# Designing an antibody Fv against an ASCH domain-containing protein

The target, an ASCH domain-containing protein from Alphaproteobacteria: MYFAYRGDARRDIRSLTTFEAILAGERTSTTRYPDWPGYGRWERLQPGEHVRFFEDRHMTGRFVDVVVDSIEPINLATCPAERLEAWSKAEGWSPAYGRRSGRQHGPGLQIRYRPV

The starting Fv, numbered sequentially along each chain: VH: EVQLVESGPALVKPTQTLTLTCSFSGFSLSTEPIEVSWIRQPPGKALEWLALIPTYSDNGYITYSSSLKTRLTISKDTSKSQVVLTMTNMDPVDTATYYCAREEVSDENPIQALDLWGRGTLVTVSS VL: QPVLTQPPSASGTPGQRVTISCSGSSSNIGDNGVSWYQQVPGTAPKLLIYGNSRRPSGVPDRFSGSKSATSASLAISGLQSEDEADYYCAALDDSGSIHWVFGGGTKLTVL

Modelled complex:
């Protein structure tokens, strides 16, 4: 599993990139959509599975080992405000960004994890 | 406007080294998460991927076509907005149009596609 | 030999729907996004479809893409004479170091 090198902090309210936030334990979930490349790799994850997250897609940089806690459907366009706020805290995106992303992509999967 | 332009010699003799430059305008190699690829196409034949280079990574992770890797070197100069491909020991079978192309790498809207191509430069290898 | 397999040619008459197949493996089409490129003779390839089924701005909605398992398909409905071109599929392959793989191309003729 991997993230883009920079991790996208340009549109969120936190100072850390995606990878740095995961490494620090501040980002605790990732949302993926069926229309995204690589969705199948995330969809096949199981609770309790040990996964190595690399900072870039070439899998040659830094990594963090995590355990998958849960894999849950989420519709960011329509989910209750409480779910959206929890998602916002877990992933470091604003609630408004979450609603826009959900309107663009529809239902997706939220993968929760923690560093080992 | 955003553009990629290939430059280099139109004619190369067998055994010589080919050097091609891909020049960028309208965006920054130092701030955009870009990967650049070189692709060639012999006349009337299919596209063949040659190499890629991430412009954003200080690790400089570079990938080459397995069949050509001993002949290829790719490098970047972000201050000049350029990517350079070198191919050694040219042979008439290497006659092709050479393209550079980019992919934007993103976690928030992943594309996994070469969304911008140069117009190509024909390189003929002949004695 | 190209890593992705496409038929070498396809044809149709104006107004018809044609499809072009692209067959790969789990390490490319299976786990990665498929993109399609249109190449009019004498020009550079142009991105037509990305992420299996998404269209860039300016590409007509009569072009559509899909993926199932390790195969992909490009469909062109309402075929027009300007659609006569070569069509290539591509994907990243991660069986080793990440790299691009292409299909052999399909020459589409509009009769």
């Amino acid at each position: 599993m991997y993230f883009a090198y920079r991790g996208d902090a340009r549109r969120d309210i936190r100072s850390l990139t995606t990878f740095e936030a995961i490494l620090a334990g501040e980002r605790t979930s990732t949302t993926r959509y069926p229309d995204w490349p690589g969705y199948g790799r995330w969809e096949r994850l199981q609770p309790g599975e040990h996964v190595r997250f690399f900072e870039d897609r070439h899998m040659t940089g830094r990594f963090v080992d995590v355990v998958v806690d849960s894999i849950e459907p989420i519709n960011l366009a329509t989910c209750p405000a409480e779910r959206l706020e929890a998602w916002s805290k877990a992933e470091g995106w604003s609630p408004a960004y979450g609603r826009r992303s959900g309107r663009q992509h529809g239902p997706g999967l939220q993968i929760r994890y923690r560093p080992v | 406007e955003v553009q990629l332009v290939e430059s280099g010699p139109a004619l190369v003799k067998p055994t010589q080294t080919l050097t091609l430059t891909c020049s960028f305008s309208g965006f920054s190699l130092s701030t955009e998460p870009i990967e650049v690829s070189w692709i060639r196409q012999p006349p009337g034949k299919a596209l063949e991927w040659l190499a890629l280079i991430p412009t954003y990574s200080d690790n400089g992770y570079i990938t080459y076509s397995s069949s050509l890797k001993t002949r290829l070197t790719i490098s970047k100069d972000t201050s000049k907005s350029q990517v350079v491909l070198t191919m050694t020991n040219m042979d008439p079978v290497d006659t092709a149009t050479y393209y550079c192309a980019r992919e934007e790498v993103s976690d928030e809207n992943p594309i996994q596609a070469l969304d911008l191509w140069g117009r190509g430069t024909l390189v003929t290898v002949s004695s | 030999q190209p890593v992705l397999t496409q038929p070498p040619s396809a044809s149709g008459t104006p107004g018809q729907r044609v499809t072009i197949s692209c067959s790969g493996s789990s390490s490319n089409i299976g786990d990665n996004g498929v993109s399609w490129y249109q190449q009019v003779p004498g020009t550079a390839p142009k991105l037509l479809i990305y992420g299996n089924s998404r269209r860039p701005s300016g590409v007509p909605d009569r072009f559509s893409g899909s993926k199932s398992a390790t195969s992909a398909s490009l469909a062109i409905s309402g075929l027009q004479s300007e659609d006569e071109a070569d069509y290539y599929c591509a994907a990243l392959d991660d069986s080793g170091s990440i790299h691009w793989v292409f299909g052999g191309g399909t020459k589409l003729t509009v009769l």

All structures and binding outcomes here are computed predictions, not laboratory measurements.

## Heavy N59I and light N32W

How do these mutations affect the predicted favourability of binding? It goes down. Light N32 hydrogen-bonds to target R41, whereas tryptophan only grazes P37 and R41. Heavy I59 finds new packing against target E55 and G61, apparently without compensating. The starting design remains the incumbent.

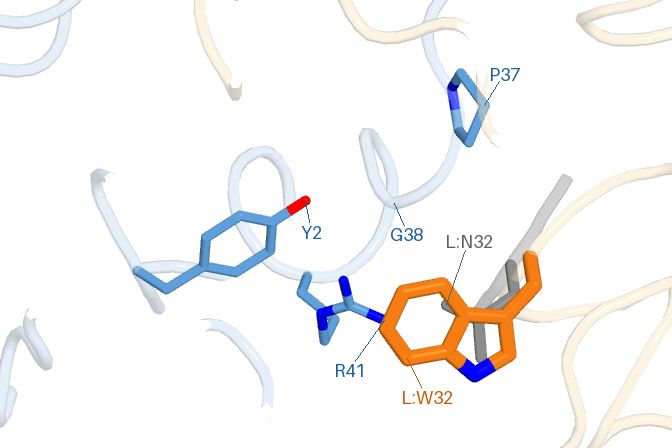
Light N32W near target P37, G38 and R41, with the old side chain gray, the new one orange and target residues blue. Each close-up shows one of several predicted models, with close polar atoms joined by dashes; the text follows the consensus of the predictions, so the two can differ.

## Heavy E35Q and D107S

Is predicted binding gained or reduced? Sharply reduced, with no reliable placement on the target. Heavy E35 ordinarily pairs with target R57 and hydrogen-bonds to H58, while heavy D107 rests against target F3 and A4. Both mutations remove a negative charge, and either could be responsible.

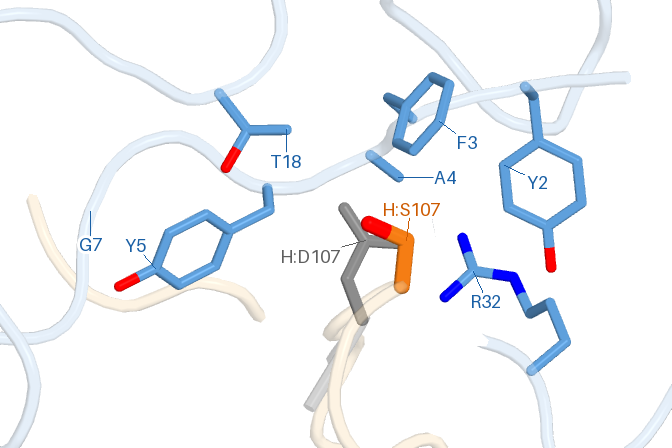
Heavy D107S near target F3, A4 and R32.

## Light G33I and I98T

What is the expected impact on binding? Strongly negative, leaving the complex uncertain. Threonine offers less hydrophobic surface where light I98 lies against target R57 and H58. Isoleucine may also crowd the loop at light G33, beside target P37.

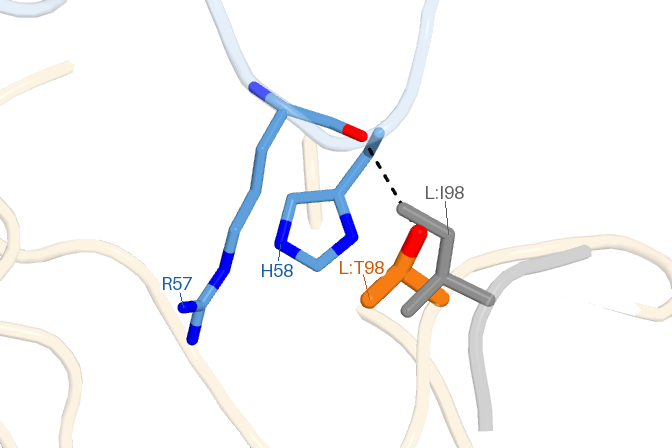
Light I98T near target R57 and H58.

## Heavy Y56D and N109D

Suppose these were introduced: what would happen to binding? It is predicted to improve. Heavy position 56 trades packing on target Y5 for a salt bridge with R6. Heavy D109 settles against target W36, where asparagine only brushed Q104 and H105, and heavy E108 gains a hydrogen bond to target Y97. Added acidity plausibly suits this arginine-rich surface. Both mutations enter the incumbent.

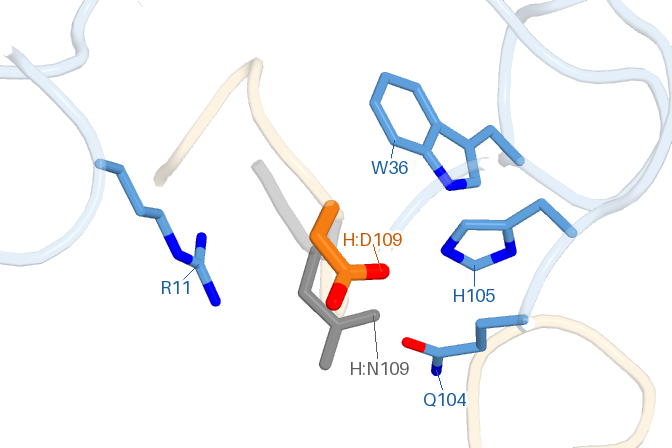
Heavy N109D near target W36, Q104 and H105.

## Heavy D56Q and E108R

What is the modelled consequence for binding? It is greatly reduced. Heavy Q56 gives up the salt bridge to target R6. Heavy R108 loses glutamate's links to target R32 and Y97 and brings positive charge close to R11. Poorer charge complementarity is the likely cause.

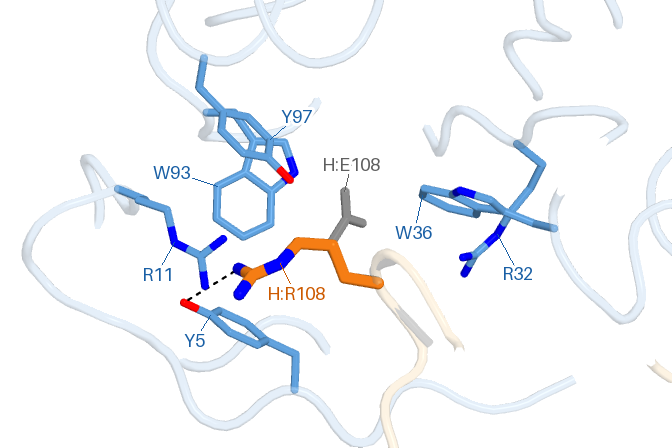
Heavy E108R near target R11, R32, W93 and Y97.

## Heavy D109S and light N32S

How does the computed favourability of binding respond? It falls steeply, and no convincing complex forms. In the incumbent, heavy D109 leans on target W36, while light N32 now only skims target P37 and R41. Serine may support W36 less well, but such modest contacts hardly explain the drop.

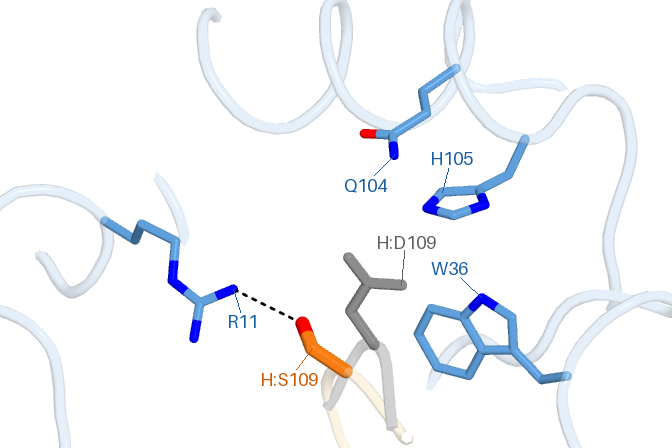
Heavy D109S near target R11 and W36.

## Heavy D107T and light D31Y

Does predicted binding rise or fall? It falls heavily, and the binder's position becomes unclear. Heavy D107 now forms a salt bridge with target R32 and hydrogen-bonds to the A4 and Y5 backbone. Light D31 pairs with target R44. Neither replacement can preserve those charge pairs.

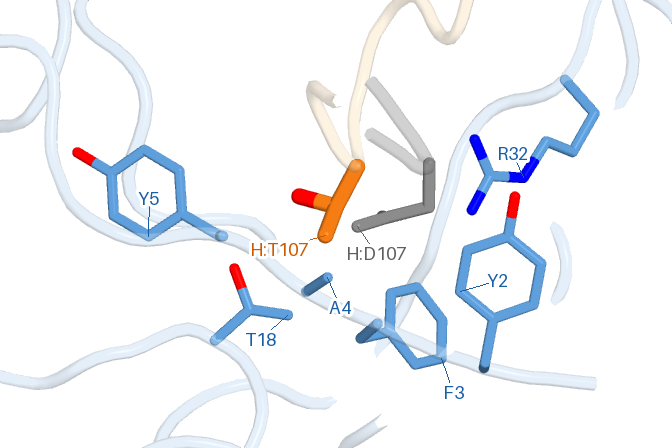
Heavy D107T near target A4, Y5 and R32.

## Heavy D109P and light R54H

How would you describe the predicted impact on binding? Positive. Heavy P109 keeps the contact with target W36 and may stiffen CDR-H3. Neighbouring heavy E108 exchanges its hydrogen bond to target Y97 for one to T30 and gains a salt bridge with R27. Light position 54 stays peripheral, brushing target D35 instead of H105. Both mutations are carried forward, though their contributions cannot be separated.

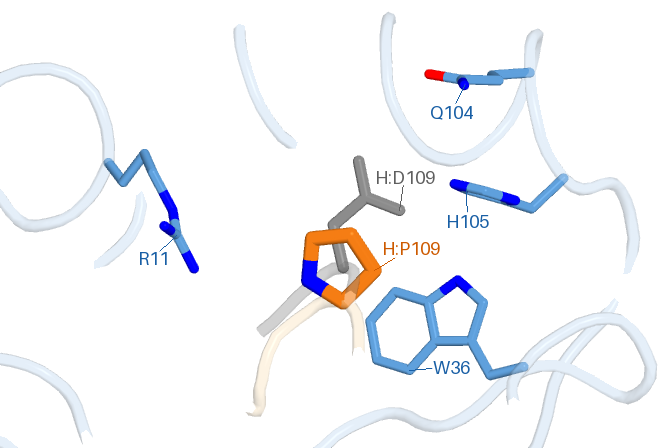
Heavy D109P near target R11 and W36.

## Heavy Y61K and D107I

What would these do to binding? It is expected to weaken greatly, and the pose shifts. Heavy K61 still lies against target H58 and T60. Heavy I107, however, holds no lasting contact where aspartate engaged target Y2, F3, A4 and R32. Losing that polar anchor is the likelier explanation.

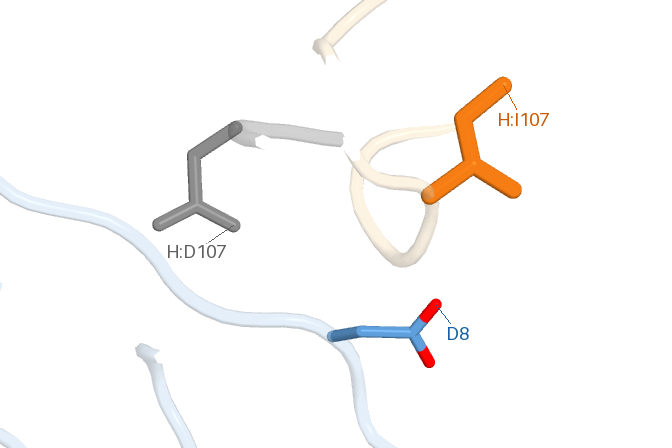
Heavy D107I near target D8, with the old binder laid onto the new pose.

## Heavy P110G and light G51L

What follows for predicted binding? It is much reduced, with no dependable docking. Glycine removes the heavy P110 ring that sits against target W36 and P37, and probably loosens the loop. Leucine adds bulk at light position 51, close to target D35 and P37.

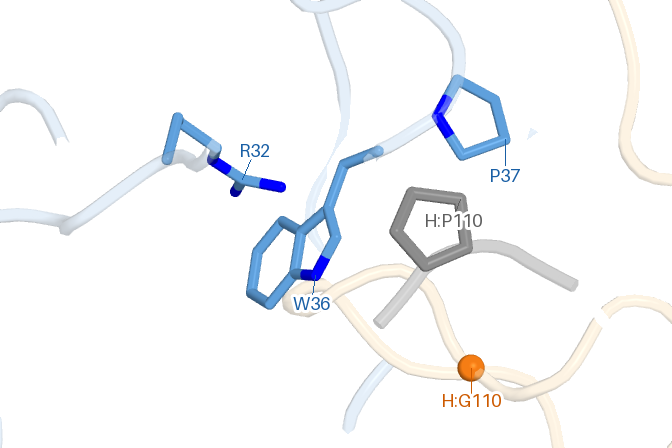
Heavy P110G near target W36 and P37.

## Heavy S106N and light G51D

How is the modelled favourability of binding affected? It declines. Heavy position 106 stays marginal, grazing target Y5 instead of Y2. Light D51 gains contact with target P37, but heavy E108 comes away from W36. That disturbance may matter, as may placing an acid near target D35.

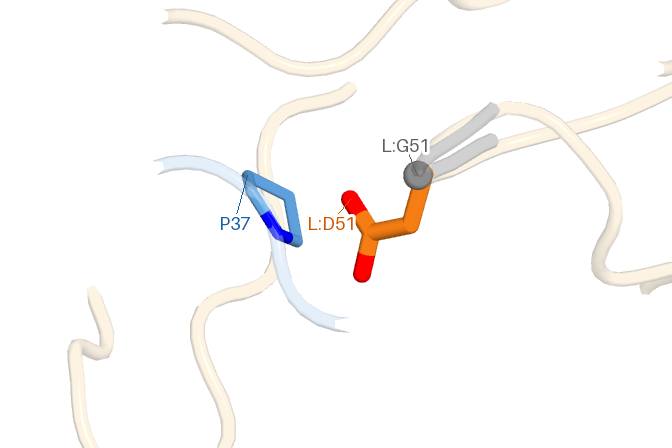
Light G51D near target P37.

## Heavy L52F and Y61W

Is binding predicted to be gained or lost? Lost, by a wide margin, and the arrangement is unresolved. Heavy L52 just reaches target H58, while heavy Y61 lies against H58 and T60. Enlarging both may overfill the space around that histidine.

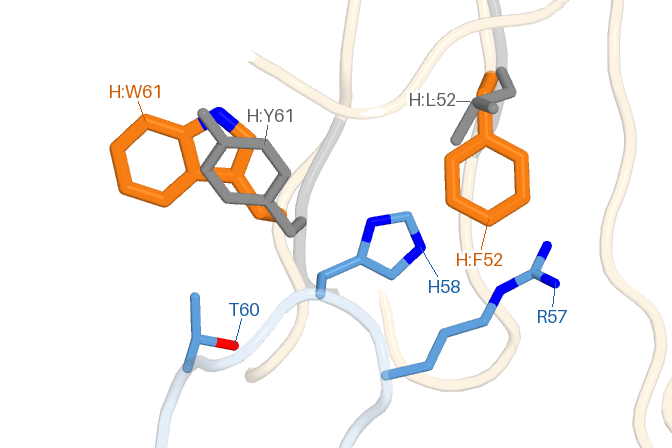
Heavy Y61W and L52F near target R57, H58 and T60, with the variant laid onto the earlier design's pose.

## Heavy P54D and E103M

What impact on binding is expected here? A strongly negative one. Methionine cannot keep heavy E103's salt bridge to target R57. Heavy D54 touches target H58 but approaches the like charge of target D56. Heavy E35 and light I98 also lose packing there, suggesting that the whole patch is unsettled.

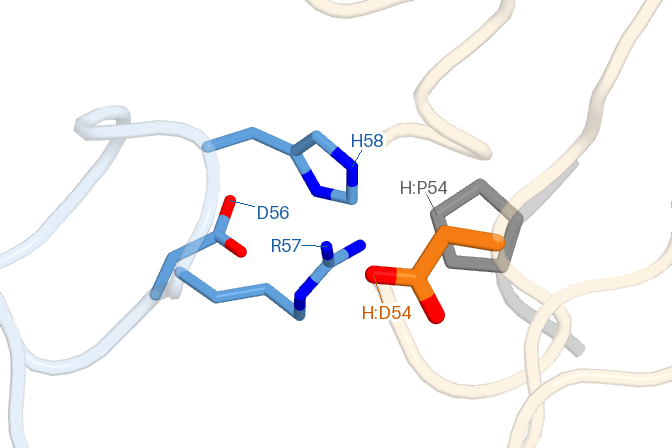
Heavy P54D near target D56, R57 and H58.

## Heavy L52Y and P110Q

Suppose the binder carried these: how would it fare? Binding is predicted to weaken markedly, without a credible bound structure. Heavy Y52 adds an aromatic ring beside target H58, and flexible, polar heavy Q110 replaces the proline against target W36 and P37. Crowding or lost packing could each account for it.

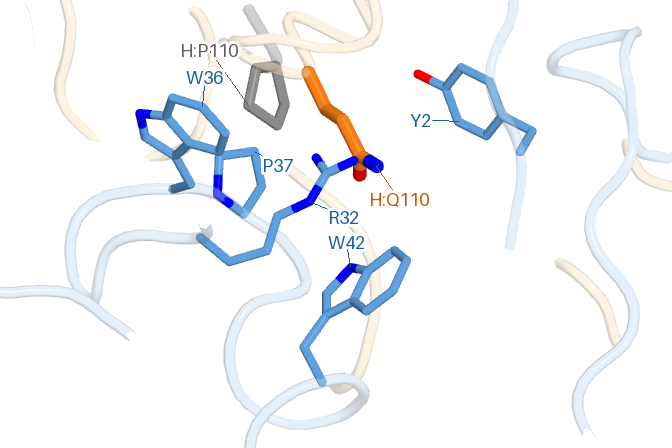
Heavy P110Q near target W36 and P37.

## Heavy E108D and light D31E

What is the consequence for computed binding? It is reduced, although both charges are preserved. The shorter heavy D108 keeps target R27 and W93 but loses F3, T30, R32 and W36. Light E31 retains target R44 and adds a salt bridge with R41, so lost reach at heavy 108 seems the likelier cost.

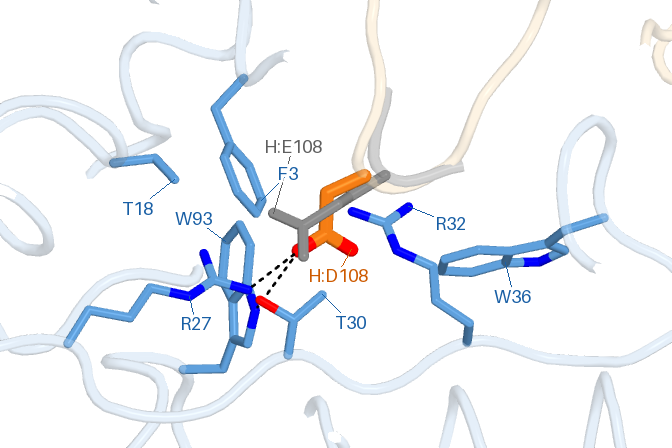
Heavy E108D near target R27, T30, R32 and W93.

## Heavy P33D and light G51K

What happens to the predicted favourability of binding? It drops sharply, and the complex is poorly defined. Heavy P33 only skims target A4 and R6, as light G51 does target D35 and P37. These faint contacts explain little, though replacing proline or glycine can alter a loop's shape.

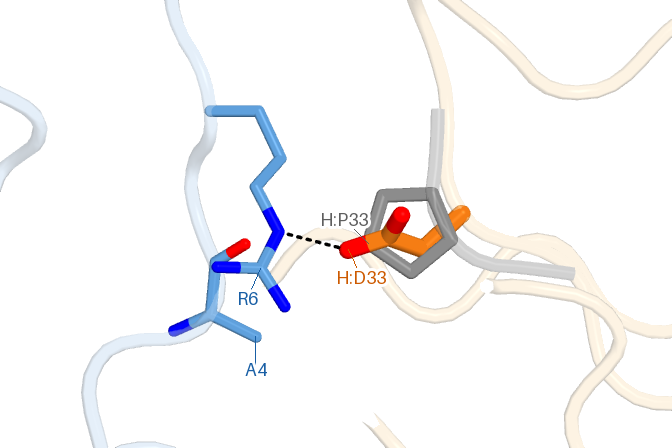
Heavy P33D near target A4 and R6.

## Heavy Y61N and light D31T

Is predicted binding gained or reduced in this variant? Gained. Heavy N61 keeps tyrosine's packing on target H58 and T60 and adds hydrogen bonds to target D56 and T60. Light T31 surrenders its bonds to target G38, R41 and R44, while light H54 now hydrogen-bonds to the target D35 backbone. The new polar contacts apparently outweigh the losses, and both mutations are kept.

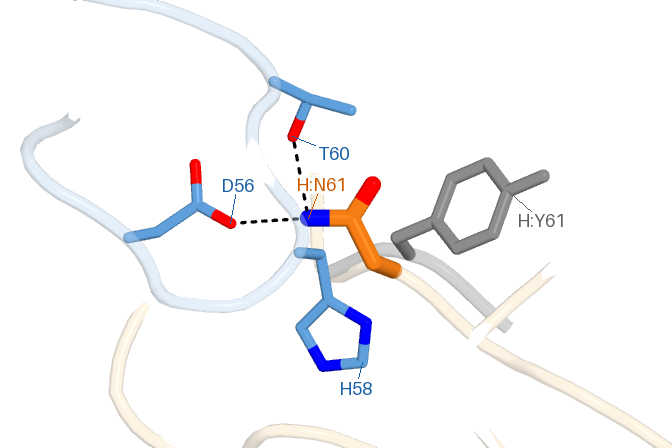
Heavy Y61N near target D56, H58 and T60.

## What does this target want from a binder?

The best design carries heavy Y56D, Y61N and N109P with light D31T and R54H. It has a confidently modelled interface and is predicted to bind far better than the start.

Its sequence is: VH: EVQLVESGPALVKPTQTLTLTCSFSGFSLSTEPIEVSWIRQPPGKALEWLALIPTDSDNGNITYSSSLKTRLTISKDTSKSQVVLTMTNMDPVDTATYYCAREEVSDEPPIQALDLWGRGTLVTVSS VL: QPVLTQPPSASGTPGQRVTISCSGSSSNIGTNGVSWYQQVPGTAPKLLIYGNSHRPSGVPDRFSGSKSATSASLAISGLQSEDEADYYCAALDDSGSIHWVFGGGTKLTVL

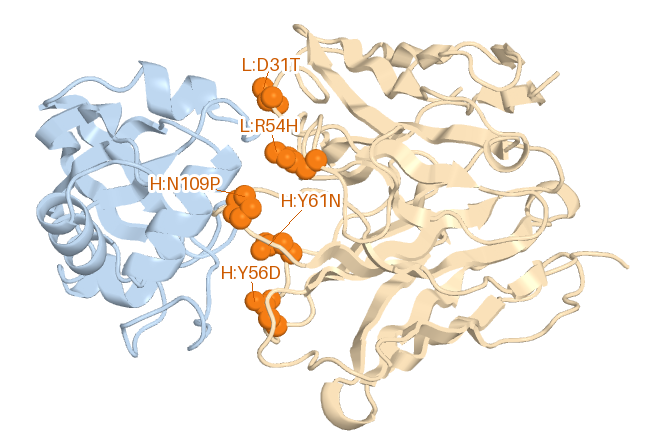
The final complex, with the target pale blue, the binder pale orange and side chains that differ from the start as orange spheres.

The predictions favor acids facing the target's arginines: heavy E35 and E103 at R57, heavy D56 at R6, heavy D107 at R32, heavy E108 at R27 and R32, and light D94 at R41. Heavy D107 also grips the target backbone, and heavy 108 appears to need glutamate's length. The salt bridge from light D31 seems dispensable.

They also favor compact packing, with heavy P109 and P110 against target W36 and light I98 against target R57 and H58. At heavy 61, asparagine supplies both packing and hydrogen bonds.

Because every variant pairs mutations, single-position lessons remain inferences. The predictions discourage neutralising or reversing the heavy-chain acids, adding an acid beside target D56, placing larger aromatics around target H58, and replacing heavy P110 or light G51.